# Mutations in a minibinder against FliJ

The target was the flagellar export protein FliJ from Bacillota.

Target sequence: MARGQRKTIEEKIAEKEELILALRTRLKSEQIELETLYKEKRDKDLDGINQILEESGLNVDEASEILQEYIRTHVSEQQPA

Starting binder: SLAGKGAEADGTQAKMKATMAKVRATIKEMKENGATPKVKREFRFYVAILLLLLMLYLKTIAQIEAMG

Predicted starting complex, target first:
Amino acid sequence: MARGQRKTIEEKIAEKEELILALRTRLKSEQIELETLYKEKRDKDLDGINQILEESGLNVDEASEILQEYIRTHVSEQQPA
Amino acid sequence: SLAGKGAEADGTQAKMKATMAKVRATIKEMKENGATPKVKREFRFYVAILLLLLMLYLKTIAQIEAMG
Repeated sequence: MARGQRKTIEEKIAEKEELILALRTRLKSEQIELETLYKEKRDKDLDGINQILEESGLNVDEASEILQEYIRTHVSEQQPA
Repeated sequence: SLAGKGAEADGTQAKMKATMAKVRATIKEMKENGATPKVKREFRFYVAILLLLLMLYLKTIAQIEAMG
């Protein structure tokens, strides 16, 4: 029988397995691309904040002190207990 | 949900951009008119708000990545 006229059950199984593998590969590729896009979005926002810290001359310790002072004065006043 | 977390992240990002403009305005004012106590207080306030927004933004993004 010519191979091109009728598919065996084994050939149908192999075709489905190949399709599933291709779909899994595509899904993984799309997931990686999505992660990359979120990383790029974060990096752009972090770069903006880093530029502000450099313009201000603040180091990490100074920025932390500013944040802690805000929390102490505003969180305590809003929740005095 | 993923859609709800995405909208939350977008809203936080918009607030971060507005807050960054406020910080830059106080830096400019201090350079031009001097670092008065009022302007220094405004600067420190907006820096604190920006850092809180950043922490929230990073937490929301991490939650989105965990859902994927």

All structures and binding effects here were predicted, not measured, and could be mistaken.

Variant 1. Glycine in place of Ala48, in the binder's second helix, was predicted to bind worse than the starting design, which remained the running best. The alanine methyl group had rested against target Tyr70. Glycine lacks that group and makes a helix more flexible, but the variant could not be placed reliably on the target, so the cause stayed uncertain.

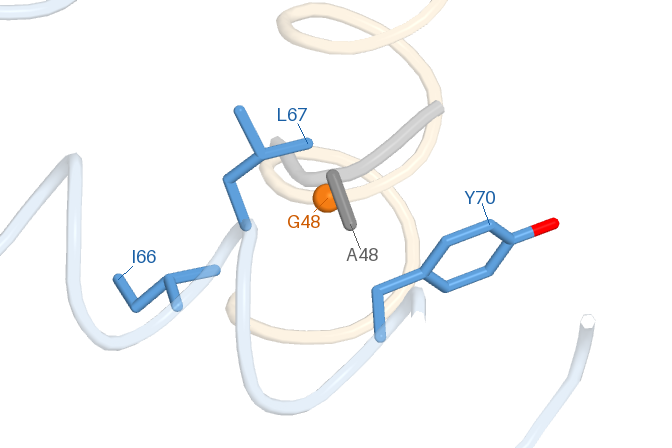
Glycine (orange) in place of Ala48 (gray), with target Ile66, Leu67 and Tyr70 in blue. Only one of the repeated predictions is pictured each time, with dashes for its possible hydrogen bonds; the text counts only contacts that most of the models share.

Variant 2. In the variant with methionine in place of Gln13, in the first helix, predicted recognition of the target improved. Methionine gave up glutamine's hydrogen bond to target Asp45 but still lay against that residue. Binder Tyr57 also lost its hydrogen bond to Asp45, while binder Lys17 gained a salt bridge to it, which may have outweighed both losses. Met13 was carried forward.

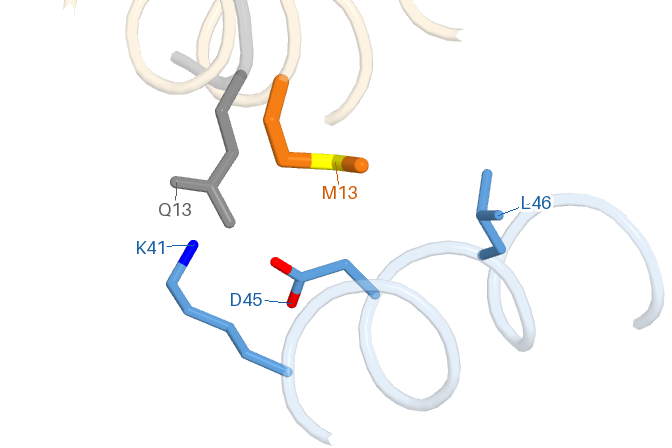
Methionine in place of Gln13, with target Lys41, Asp45 and Leu46.

Variant 3. With arginine in place of Gly6, leucine in place of Ile27 and glycine in place of Ala48, modelled binding came out about equal to the running best. Arg6 reached target Tyr38, Leu27 kept target Ser56 but lost Glu55, and Gly48 only grazed the target. Gains and losses may have cancelled, and the set was not kept.

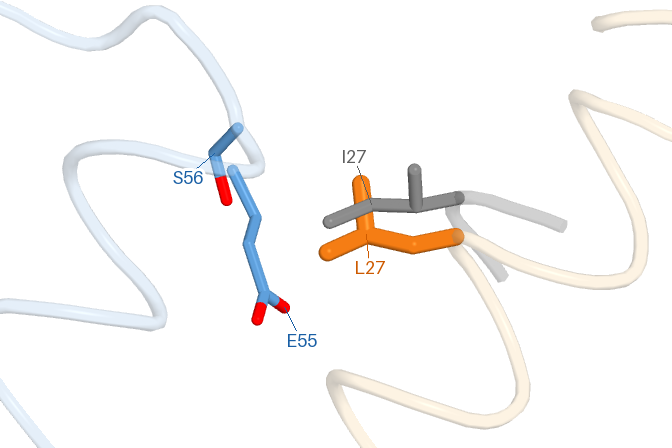
Leucine in place of Ile27, with target Glu55 and Ser56.

Variant 4. Given tyrosine in place of Leu52, in the second helix, the binder was expected to hold the target much like the running best. The larger ring kept target Leu67 and Tyr70 and extended to Ile71 and Val75. Possibly offsetting this, binder Arg44 lost its salt bridge to target Glu65, and binder Phe45 left Tyr70. Leu52 stayed.

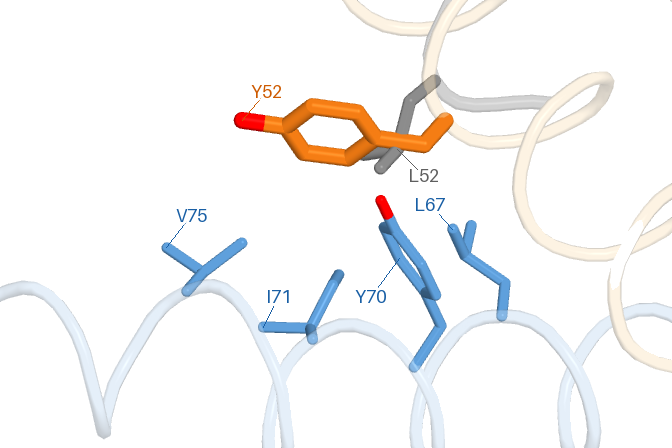
Tyrosine in place of Leu52, with target Leu67, Tyr70, Ile71 and Val75.

Variant 5. Arginine in place of Gly6, on its own, was a predicted improvement. Glycine, early in the first helix, had made no lasting contact. The long, positively charged arginine formed a salt bridge with target Glu35 and leaned on Tyr38, probably helping by extending the interface. Arg6 joined the running best.

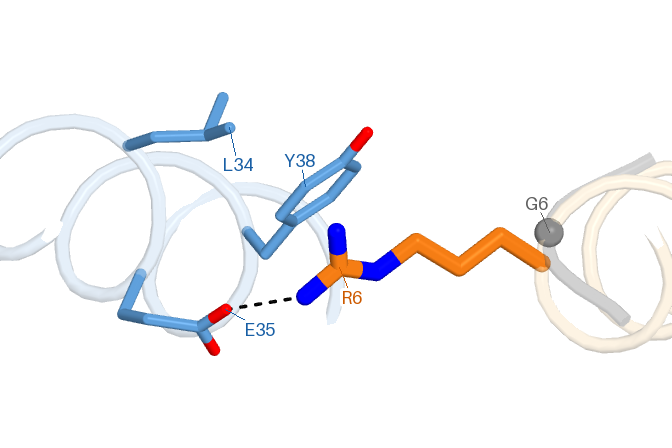
Arginine in place of Gly6, with target Leu34, Glu35 and Tyr38.

Variant 6. Isoleucine in place of Val23, histidine in place of Phe43 and glycine in place of Ala48 were together computed to be far worse than the running best. Ile23 touched target Ile52 as valine had. His43 hydrogen-bonded to target Ser56 but lost phenylalanine's nonpolar contact with Leu58, and Gly48 lost target Tyr70. The size of the drop could not be assigned to one mutation, and none was kept.

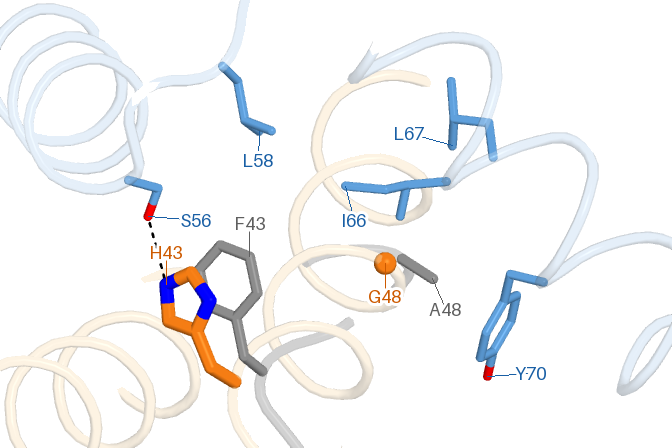
Histidine in place of Phe43 and glycine in place of Ala48, with target Ser56, Leu58, Ile66, Leu67 and Tyr70.

Variant 7. In the variant adding only glycine in place of Ala48, predicted recognition was poorer than in the running best. Alanine's packing against target Tyr70 gave way to glancing contacts. Binder Leu52 also lost target Leu67, and binder Arg44 its salt bridge to target Glu65, suggesting that the methyl group helped seat the helix in this background. Ala48 stayed.

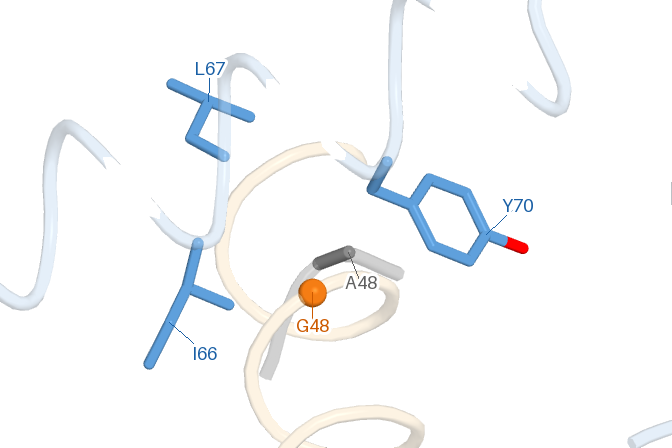
Glycine in place of Ala48, with target Ile66, Leu67 and Tyr70.

Variant 8. With glycine in place of Met20, in the first helix, computed binding came out stronger than for the running best. Methionine had touched target Gly48, Ile49 and Ile52, whereas glycine merely brushed Ile52. However, binder Met13 now reached target Ile49, and binder Leu50 and Leu51 both met target Leu53. Removing bulk may have let these hydrophobic surfaces settle together, despite a few losses elsewhere. Gly20 was carried forward.

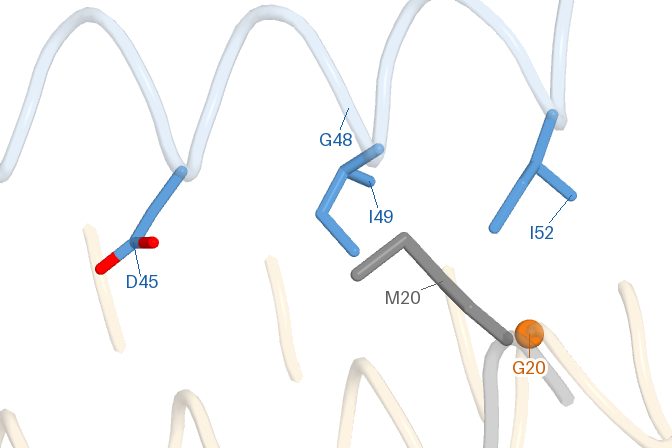
Glycine in place of Met20, with target Asp45, Gly48, Ile49 and Ile52.

Variant 9. Given asparagine in place of Met13, tyrosine in place of Leu51 and tyrosine in place of Ile61, the binder was predicted to hold the target more loosely. Asn13 hydrogen-bonded to target Asp45 but lost target Ile49. Tyr51 left target Leu67 for Leu58, Asn59 and Val60, hydrogen-bonding to the Leu58 backbone, while Tyr61 stayed on target Arg42. The new contacts apparently did not repay the lost hydrophobic packing, and the set was dropped.

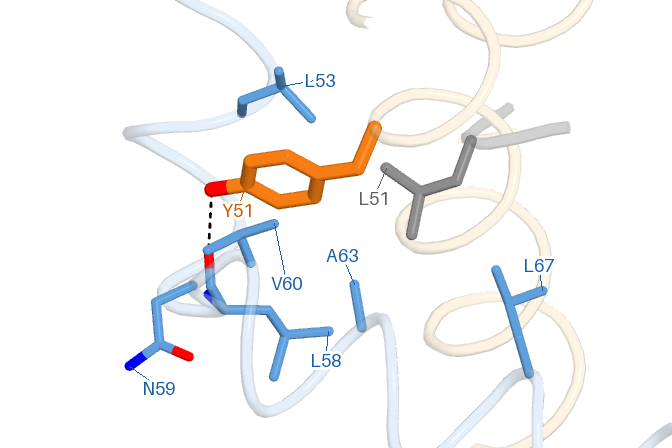
Tyrosine in place of Leu51, with target Leu53, Leu58, Asn59, Val60, Ala63 and Leu67.

Variant 10. Lysine in place of binder Ile49, in the second helix, was a neutral change in the predictions. Isoleucine had touched target Tyr70, while lysine found no stable partner. That contact therefore seemed dispensable, perhaps because other binder residues also covered the ring. The running best was unchanged.

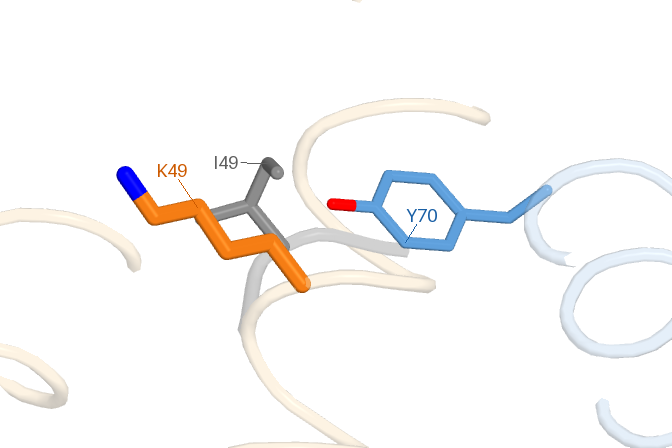
Lysine in place of binder Ile49, with target Tyr70.

Variant 11. Glycine in place of Ala48 was computed to be about equivalent to the running best, which now carried Gly20. Its contact with target Tyr70 again became faint, but binder Phe45 gained target His74. That may have compensated, suggesting that the cost of glycine depended on the rest of the binder. The mutation was not adopted.

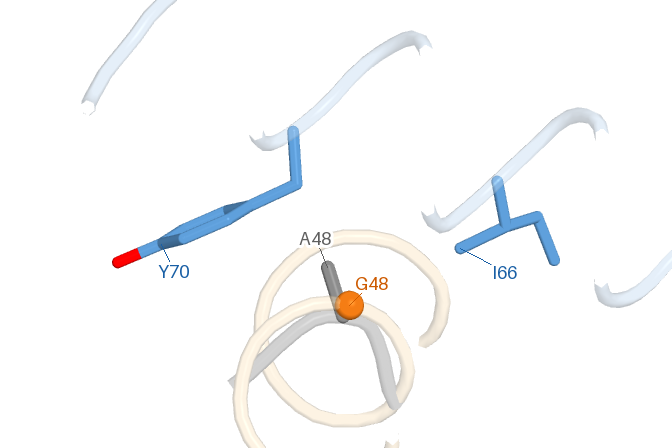
Glycine in place of Ala48, with target Ile66 and Tyr70.

Variant 12. In the variant with valine in place of Leu51, modelled recognition was poorer than in the running best. Leucine had spanned target Leu53, Ala63 and Leu67, but valine reached only Ala63, and its neighbours on the second helix lost contacts with target Ile66 and Tyr70. Valine was probably too short for this hydrophobic patch, and Leu51 stayed.

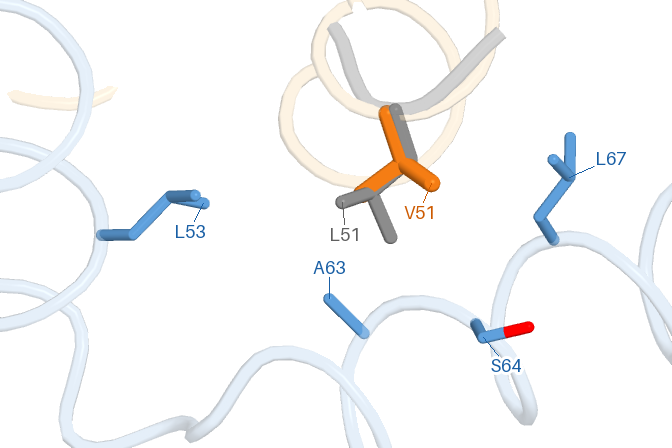
Valine in place of Leu51, with target Leu53, Ala63, Ser64 and Leu67.

Variant 13. With lysine in place of Phe43, in the second helix, predicted binding came out weaker than for the running best. The ring had covered target Ser56 and the loop residue Leu58, whereas lysine offered only a hydrogen bond to the Ser56 backbone. Like histidine earlier, it lost Leu58, suggesting that this site preferred a nonpolar surface. Phe43 was retained.

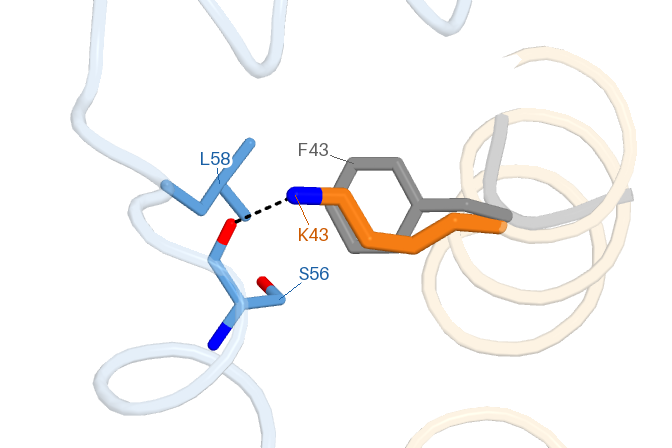
Lysine in place of Phe43, with target Ser56 and Leu58.

Variant 14. Given asparagine in place of Asp10, in the first helix, the binder was expected to bind about as tightly as the running best. The uncharged amide reduced a salt bridge with target Lys41 to a marginal contact. Water competes for charged groups, which may explain why the pair mattered little. Asp10 stayed.

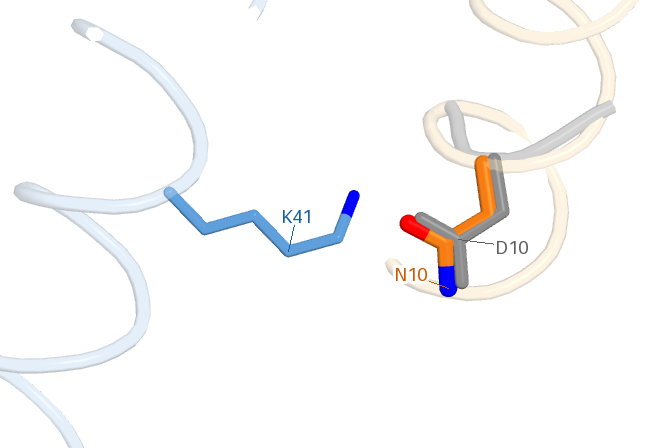
Asparagine in place of Asp10, with target Lys41.

Variant 15. Valine in place of Arg44, in the second helix, was a large predicted setback. Arginine had lain against target Ile66 and paired its charge with Glu69, and the short, neutral valine did neither. Binder Phe43, Val47 and Ala48 also lost contacts, so Arg44 probably anchored this stretch of helix. It was retained.

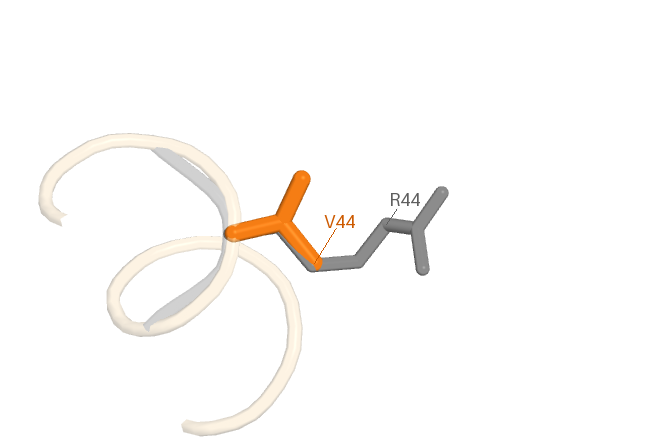
Valine in place of Arg44, with the old binder laid onto the new pose and no target residue near enough to draw.

Variant 16. Glycine in place of Ala48, lysine in place of Ile49 and tyrosine in place of Leu52 were together predicted to bind better than the running best. Gly48 only skimmed the target, but Lys49 lay against target Tyr70. Tyr52 kept Tyr70 and exchanged target Leu67 for Ile71 and Val75, while binder Phe45 gained target His74. None of the three had helped alone, so they may have cooperated in fitting around Tyr70. All were kept.

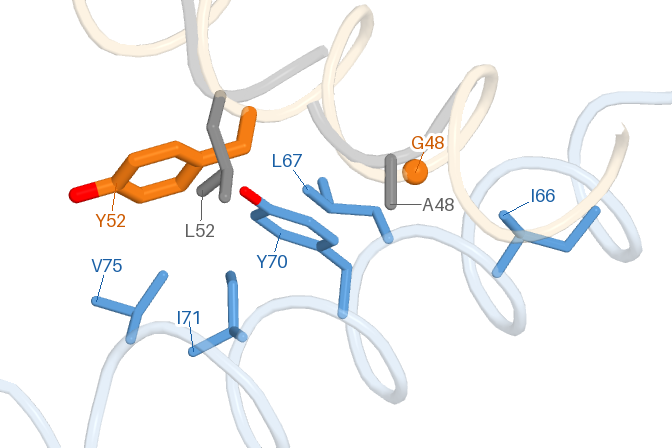
Tyrosine in place of Leu52 and glycine in place of Ala48, with target Ile66, Leu67, Tyr70, Ile71 and Val75.

This last variant was the best overall, carrying Arg6, Met13, Gly20, Gly48, Lys49 and Tyr52. Its interface was modelled with confidence, and it was predicted to bind far better than the starting design.

Final binder: SLAGKRAEADGTMAKMKATGAKVRATIKEMKENGATPKVKREFRFYVGKLLYLLMLYLKTIAQIEAMG

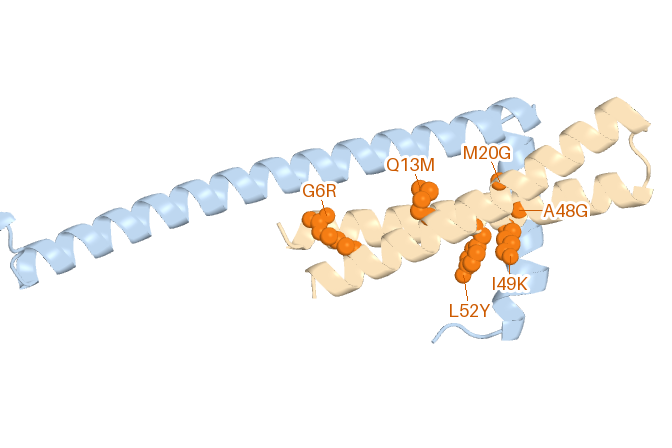
The final complex, with the target pale blue, the binder pale orange and side chains that differ from the start as orange spheres.

Against FliJ, the predictions favored a second helix with phenylalanine at 43 for target Leu58, arginine at 44 for target Ile66 and Glu69, and leucine at 51 for target Leu53, Ala63 and Leu67. On the first helix, they favored arginine at 6 beside target Tyr38, methionine at 13 against target Asp45 and Ile49, and glycine over methionine at 20. Binder Gly48, Lys49 and Tyr52 were favored only as a group around target Tyr70. The changes to avoid were shortening binder residue 44 or 51, making 43 polar, and introducing glycine at 48 by itself, which was neutral at best.